# Mutating a minibinder against a plant VHS domain

The target was a VHS domain-containing protein from a flowering plant. The site lay almost entirely on its helices, where greasy side chains sit among polar and charged ones.

Target sequence: MNPLMNWGNKQAKDVVKAVKKRLQNKNPRVQFLALTLLETMIKNCGDFVHFQVVDREVLHDMVKIVRKSTDMQVRDKILVLLDSWQEAFGGPGGKYPQYYHAYAELKVRLEVLHASNIC

The starting design was a 94-residue minibinder that faced this site with its first and fourth helices.

Starting binder: MDIEVIEQIEEILKLIKELDKVSSDDKEERERLKEEIKEKFEEFFDHVERDVKSEEDLEEFVKIGRELINVPTDKEAKQLVALKLFSAALKILN

Co-folded model of the target and the binder:
Amino acid sequence: MNPLMNWGNKQAKDVVKAVKKRLQNKNPRVQFLALTLLETMIKNCGDFVHFQVVDREVLHDMVKIVRKSTDMQVRDKILVLLDSWQEAFGGPGGKYPQYYHAYAELKVRLEVLHASNIC
Amino acid sequence: MDIEVIEQIEEILKLIKELDKVSSDDKEERERLKEEIKEKFEEFFDHVERDVKSEEDLEEFVKIGRELINVPTDKEAKQLVALKLFSAALKILN
Repeated sequence: MNPLMNWGNKQAKDVVKAVKKRLQNKNPRVQFLALTLLETMIKNCGDFVHFQVVDREVLHDMVKIVRKSTDMQVRDKILVLLDSWQEAFGGPGGKYPQYYHAYAELKVRLEVLHASNIC
Repeated sequence: MDIEVIEQIEEILKLIKELDKVSSDDKEERERLKEEIKEKFEEFFDHVERDVKSEEDLEEFVKIGRELINVPTDKEAKQLVALKLFSAALKILN
């Protein structure tokens, strides 16, 4: 077992756990910043972060937020992220089908968001 | 200001990617980018430092700065540096 991989997995675990905790905070400003941080982490940290997002069911928390009517900006951010991530990571034969599954639970709302964002 | 911290981290990571694209023979451009990375990390550190509560945390930030200067070329090493920066940012976010 590679010691550097073990360290990376442990760091990703702690960071994603902290992000998940902030998403569960009722304050939409805290939630929005957590989503922004998660977006950047996914952009830069590869499979270390993807595995933890899936394993800790962060996508489930995001779906719950959209369904339970939090702040409009937070909901729209989540919808944009899931649309982007299912495209990038969740397709047929992809490593992380959970991104597509979360996207699919919210598909109707994603169609509305796309229509309103056509500029 | 939490969004500003995220933007600072993104800027540092962008500069690291730029440095990785510069030829190893172009020593002047490589040194210029290393100095810019150092400056941006120092700005990030100054922003974070007022919330750092222990000398152990301060020493960890110094170690992160040294890793940035020694430019990770491996994709995995860049991901690990990014994880360190995000871990530091999370200690600041309330």

Nothing was measured in a lab: every structure and outcome here is a computer prediction. All mutations were in the binder, and each mutant was built from and compared with the best design so far, called the reference.

## Asparagine in place of Asp26, lysine in place of Ala82, isoleucine in place of Leu83

This mutant was predicted to bind more strongly than the starting design, and it became the reference. On helix 4, Ile83 kept leucine's contacts with the target's Ala12, Cys45 and Phe48 and added Gln11. Lys82, like alanine, lay against the target's Asn44, while loop position 26 made no lasting contact. Isoleucine's branching may fit better, but the credit could not be divided.

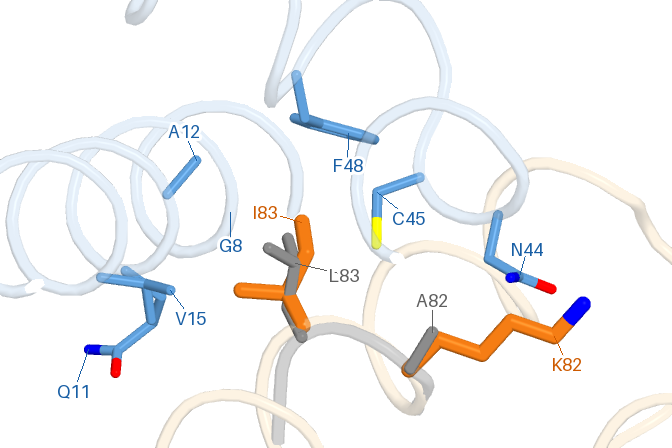
Isoleucine in place of Leu83 and lysine in place of Ala82 near the target's Gln11, Ala12, Asn44, Cys45 and Phe48, with old side chains gray, new ones orange and target residues blue. The close-ups each come from a single predicted structure, whose polar contacts are dashed; a bond that most other predictions lack is treated as absent in the text.

## Methionine in place of Ile3, lysine in place of Ser87, glutamine in place of Asn94

The short version was likely much worse binding. On helix 1, Met3 kept the target's Leu33 and Thr36 but lost Phe32. On helix 4, Ser87 had only grazed the target's Val15, whereas lysine rested on it, hydrogen-bonded to Gln11 and formed a salt bridge with Asp14. The binder's Glu10 lost its salt bridge to the target's Lys43, and position 94 still only brushed Arg22.

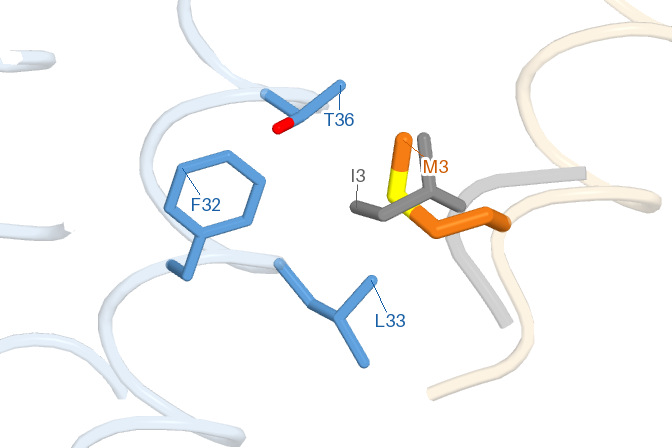
Methionine in place of Ile3, with the target's Phe32, Leu33 and Thr36.

## Methionine in place of Ile3, lysine in place of Ser87

Predicted affinity again fell far below the reference, so the previous drop had not required Gln94. Lys87 made the same contacts, but Met3 held only the target's Leu33. The binder's Ile6 left the target's Leu37, and Glu10 again lost its salt bridge. A loosened helix 1 may have outweighed the new bonds.

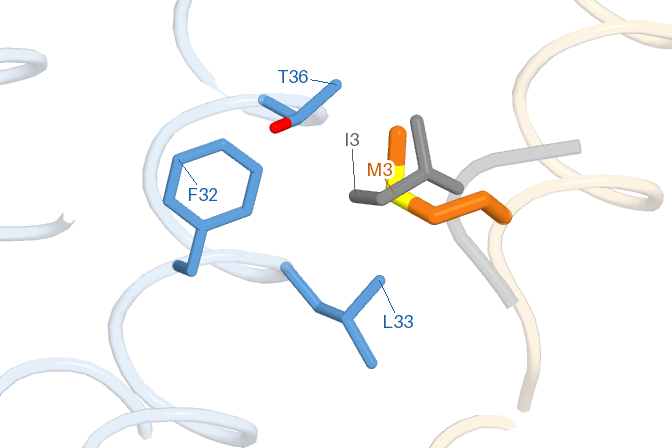
Methionine in place of Ile3 beside the target's Phe32, Leu33 and Thr36.

## Leucine in place of Glu7

Against the target, this mutant was predicted to perform far worse. Neither side chain at this helix 1 position touched the target consistently, so the contacts did not explain the drop.

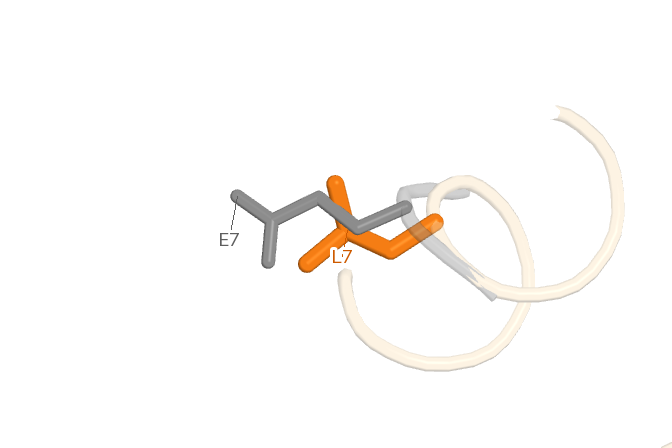
Leucine in place of Glu7, with no target residue near enough to draw.

## Alanine in place of Leu19, lysine in place of Ser87

Predicted binding moved downward. Lys87 reached the target's Gln11 and Val15 without bridging to Asp14, and the binder's Phe86 lost the target's Asn44. Position 19 made no steady target contact, though shrinking a leucine could have weakened the binder's own packing.

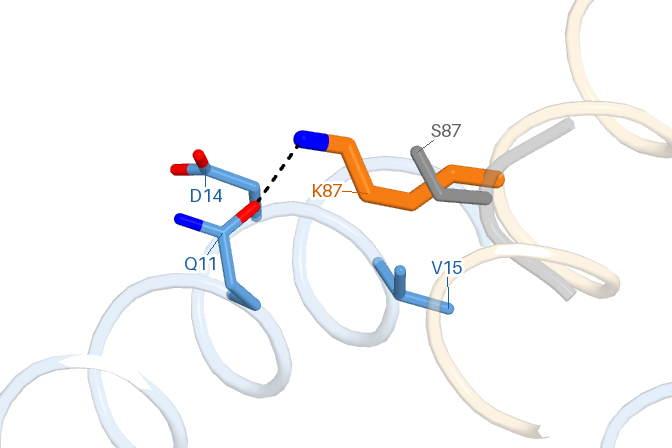
Lysine in place of Ser87, with the target's Gln11, Asp14 and Val15.

## Valine in place of Glu76, proline in place of Gln79, lysine in place of Ser87

Here predicted binding held steady, and the reference stayed. On helix 4, Val76 added the target's hydrophobic Leu4 and Phe48 to glutamate's contact with Met5. Pro79 kept glutamine's contacts with Cys45 and Phe48, and Lys87 bonded to both Gln11 and Asp14. Gains and costs may have cancelled, since proline can strain a helix.

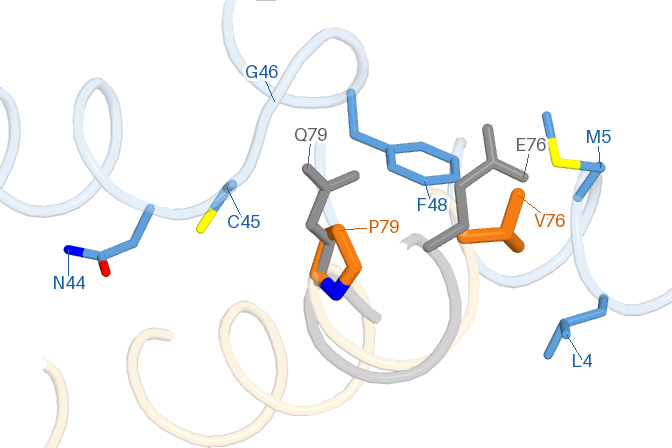
Valine in place of Glu76 and proline in place of Gln79, near the target's Leu4, Met5, Cys45 and Phe48.

## Glutamine in place of Asn94

This mutant was predicted to bind about as strongly as the reference and was not kept. Both amides at the binder's tip merely skimmed the target's Arg22, so the extra length apparently offered little.

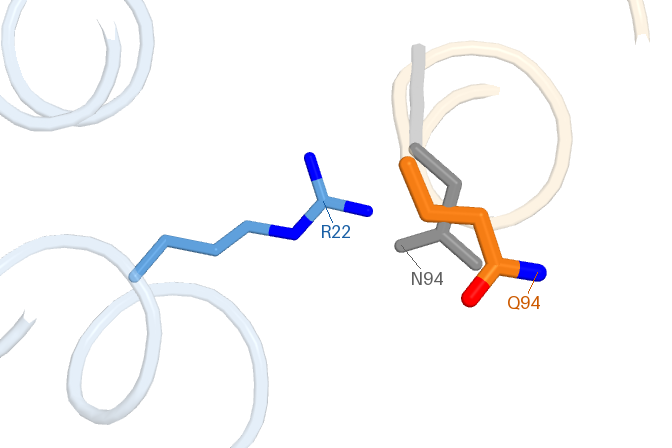
Glutamine in place of Asn94, with the target's Arg22.

## Lysine in place of Phe45

The verdict was likely better binding, and Lys45 joined the reference. Neither residue at this helix 2 position made a lasting target contact. Elsewhere, the binder's Lys17 gained a hydrogen bond to the backbone of the target's Lys43, and Leu13 touched Asn44. Both contacts had also appeared in a mutant that did not improve, so the cause remained unclear.

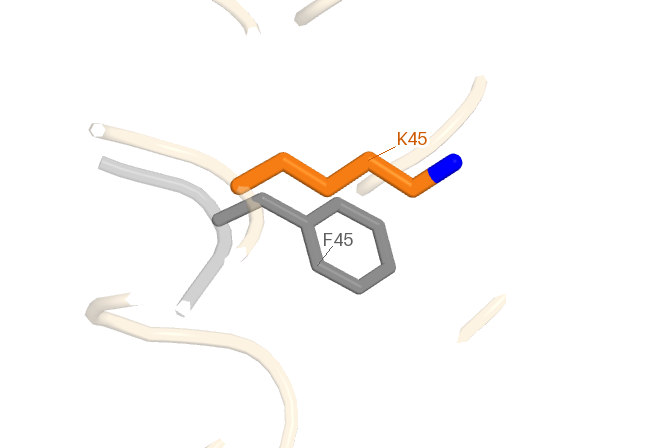
Lysine in place of Phe45, with no target residue close enough to show.

## Glutamine in place of Glu10, lysine in place of Ser87

Predicted affinity increased, and both mutations were carried forward. On helix 1, Gln10 still lay against the target's Thr40 but traded glutamate's salt bridge with Lys43 for a hydrogen bond to that threonine. Lys87 turned serine's glancing contacts into a hydrogen bond with Gln11, a salt bridge with Asp14 and packing against Val15.

Lysine's long stem and positive tip suit that mixed patch. Yet it had made these contacts in mutants that fared worse, so the gain belonged to the pair in this background.

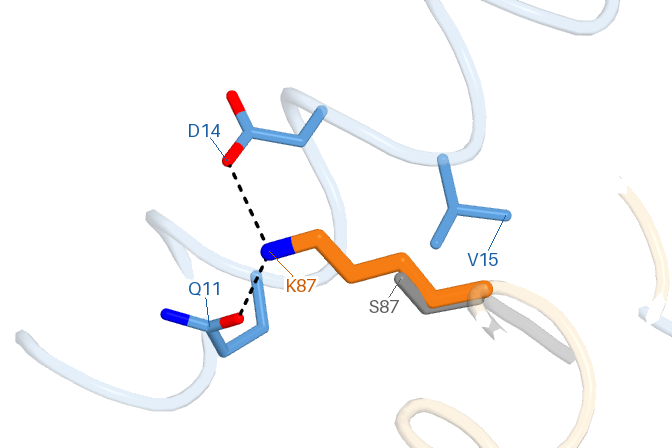
Lysine in place of Ser87 beside the target's Gln11, Asp14 and Val15.

## Methionine in place of Ile3, lysine in place of Glu28

This mutant's predicted performance was on par with the reference, which stayed. Met3 now kept all of isoleucine's partners, the target's Phe32, Leu33 and Thr36, although the binder's Ile6 lost Leu37. Position 28, on helix 2, made no steady contact. Methionine thus seemed tolerable in a setting where it still covered the whole patch.

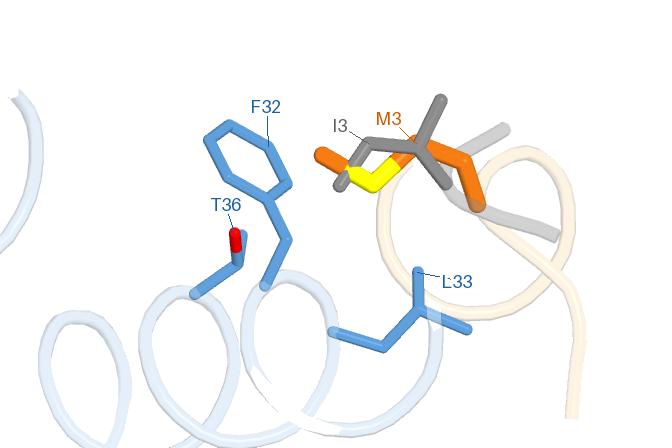
Methionine in place of Ile3 near the target's Phe32, Leu33 and Thr36.

## Asparagine in place of Asp2, isoleucine in place of Ala89, glutamine in place of Asn94

Predicted binding moved in neither direction, and nothing was kept. Asn2 brushed the target's Arg29 as well as Leu33, position 89 on helix 4 stayed out of contact, and Gln94 only grazed Arg22. Such marginal contacts probably counted for little.

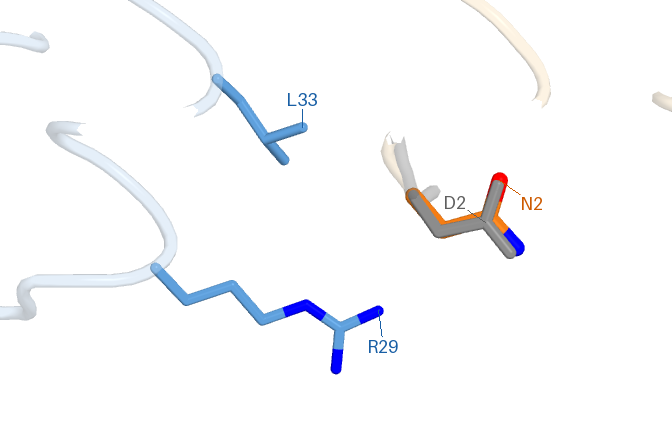
Asparagine in place of Asp2, with the target's Arg29 and Leu33.

## Methionine in place of Leu13, alanine in place of Lys84, isoleucine in place of Ala89

Here predicted binding dropped sharply. Met13 kept leucine's contact with the target's Asn44, and Ile89 now reached Val15 and Leu37. Ala84, however, lost lysine's contact with the target's Trp7, and the binder's Lys82 lost its hydrogen bond to Asn44. A lysine stem can cover an aromatic ring as alanine cannot, making position 84 a plausible but unproven cause.

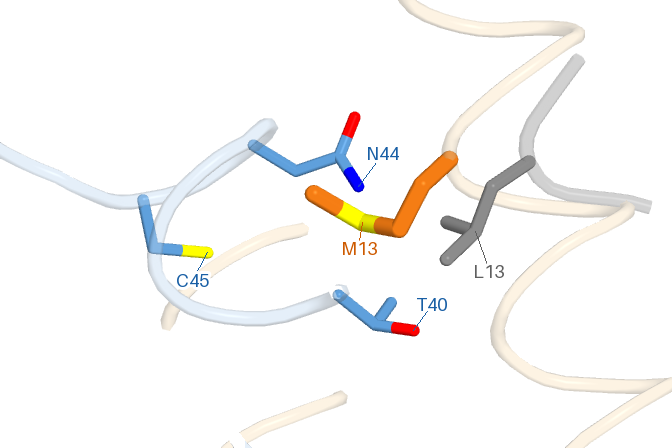
Methionine in place of Leu13, with the target's Thr40, Asn44 and Cys45.

## Phenylalanine in place of Leu13, isoleucine in place of Leu80, arginine in place of Lys82

This mutant was predicted to bind less strongly. Phe13 still touched the target's Asn44, and Ile80 kept Leu4, Trp7, Gly8 and Phe48. Arg82 hydrogen-bonded to Asn44's backbone, where lysine had bonded to its side chain, and the binder's Ile6 lost the target's Leu37. These small shifts did not clearly explain the decline.

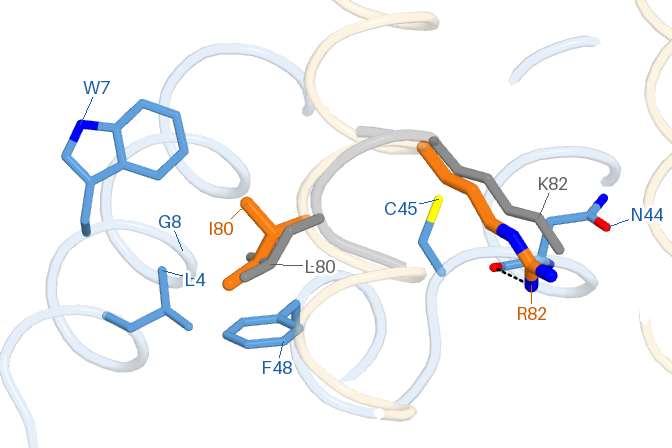
Isoleucine in place of Leu80 and arginine in place of Lys82, near the target's Leu4, Trp7, Gly8, Asn44 and Phe48.

## Alanine in place of Ile6, arginine in place of Gln10

In short, binding was likely worse. On helix 1, Ala6 kept the target's Thr36 and Leu37 but lost Leu33, while the binder's Phe86 and Leu90 both lost Leu37. Arg10 gave up the target's Thr40 for a salt bridge with Glu39, close to the like-charged Lys77. Thinner packing, charge repulsion or both could have been responsible.

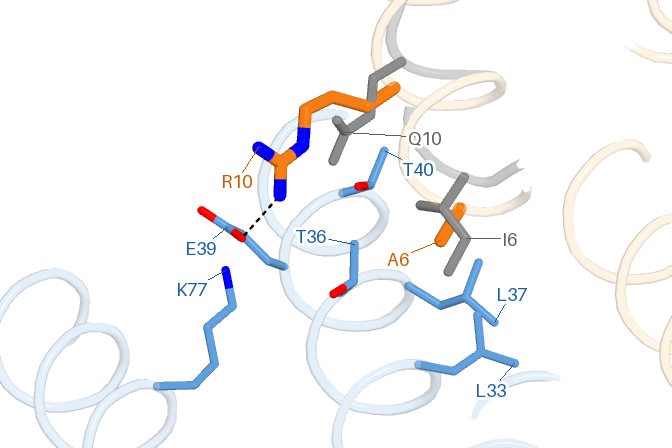
Alanine in place of Ile6 and arginine in place of Gln10, with the target's Leu33, Thr36, Leu37, Glu39, Thr40 and Lys77.

## Serine in place of Asp25

Predicted affinity roughly matched the reference, which was retained. This loop position made no lasting target contact with either side chain, consistent with its charge mattering little.

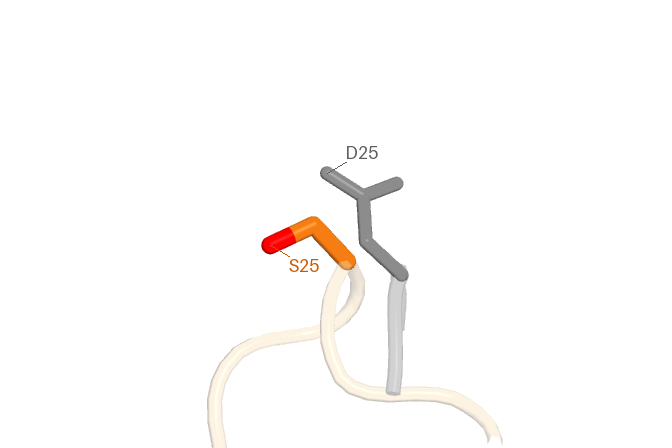
Serine in place of Asp25, with no target residue within drawing range.

## Alanine in place of Ile6, methionine in place of Leu13, serine in place of Lys17

This mutant was predicted to perform worse. Ala6 again lost the target's Leu33, and the binder's Phe86 again left Leu37. Ser17 lacked lysine's hydrogen bond to the backbone of the target's Lys43, probably for want of reach. New contacts, including Met13 with the target's Thr40 and the binder's Asp2 with Arg29, evidently did not compensate.

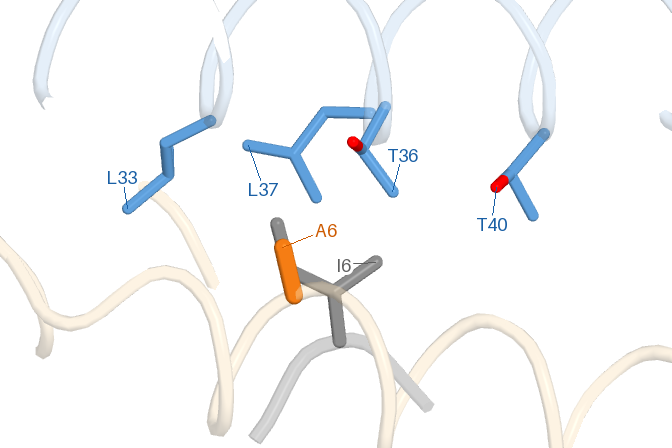
Alanine in place of Ile6, with the target's Leu33, Thr36, Leu37 and Thr40.

## Alanine in place of Ile6, leucine in place of Glu7

The predicted direction for binding was downward. Ala6 lost the target's Leu33, the binder's Phe86 and Leu90 lost Leu37, and Leu7 only grazed Thr36. Every Ala6 mutant had pulled Phe86 off Leu37, suggesting that Ile6 supports a hydrophobic cluster spanning both binder helices. Leu7 had been harmful alone, however, and Ala6 was never tested by itself.

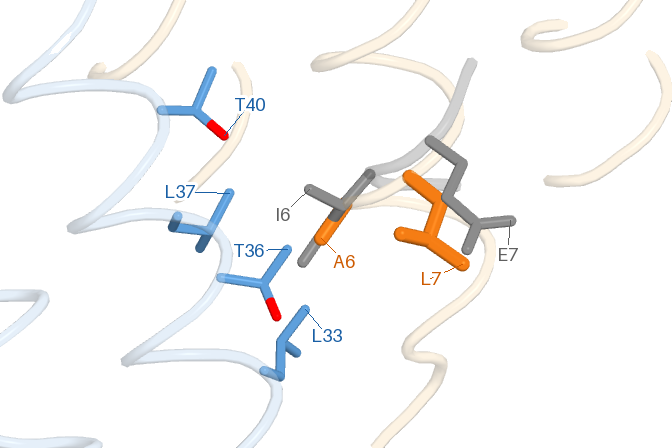
Alanine in place of Ile6 and leucine in place of Glu7, near the target's Leu33, Thr36, Leu37 and Thr40.

## Threonine in place of Met1, tyrosine in place of Lys17, asparagine in place of Lys82

Here the mutations lowered predicted binding greatly. Thr1 lost a faint contact with the target's Leu33, and Tyr17 lost the bond to Lys43's backbone. Asn82 bonded to the backbone of the target's Asn44 but no longer lay against that residue as lysine had. The binder's Ile3 and Ile6 also shed contacts, so helix 1 may have loosened at both ends.

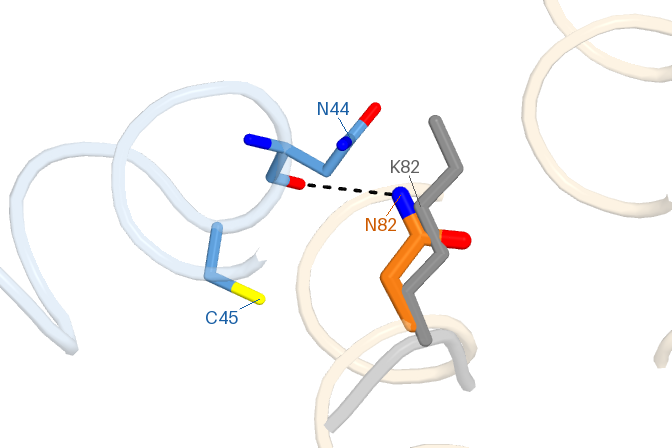
Asparagine in place of Lys82, with the target's Asn44 and Cys45.

## The best design

The best design carried Gln10, Asn26, Lys45, Lys82, Ile83 and Lys87. It was predicted to bind far better than the starting design, with a confidently modelled interface.

Final binder: MDIEVIEQIQEILKLIKELDKVSSDNKEERERLKEEIKEKFEEFKDHVERDVKSEEDLEEFVKIGRELINVPTDKEAKQLVKIKLFKAALKILN

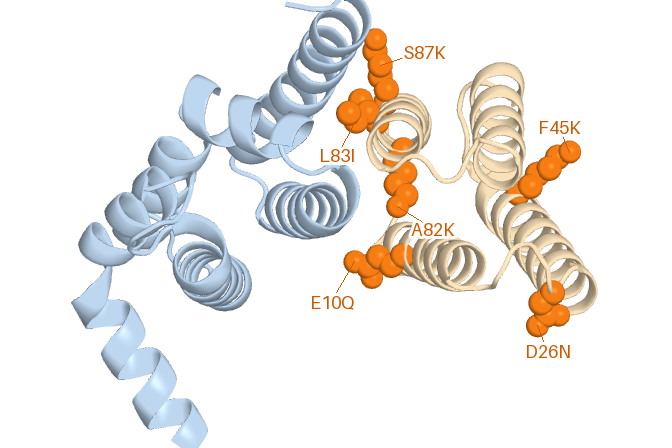
The final complex, with the target pale blue, the binder pale orange and side chains that differ from the start as orange spheres.

## What this target wants

The predictions favor a hydrophobic center built from two binder helices. On helix 1, Ile3 and Ile6 covered the target's Phe32, Leu33, Thr36 and Leu37. On helix 4, Leu80 and Ile83 flanked the target's Phe48, Phe86 spanned Leu37 to Cys45, and Leu90 covered Val15 and Val19.

Around that center, they favor long polar side chains. Binder lysines at 17, 82, 84 and 87 met the target's Lys43 backbone, Asn44, Trp7 and the Gln11–Asp14 patch, respectively. Lys87 came with a gain only when paired with the neutral Gln10, which bonded to the target's Thr40.

They disfavor leucine at binder position 7 and, less certainly because these came in combinations, alanine at 6 or 84, arginine at 10, and replacing Lys17 or Lys82. They also favor lysine over phenylalanine at binder position 45, a reminder that residues without direct contacts can matter.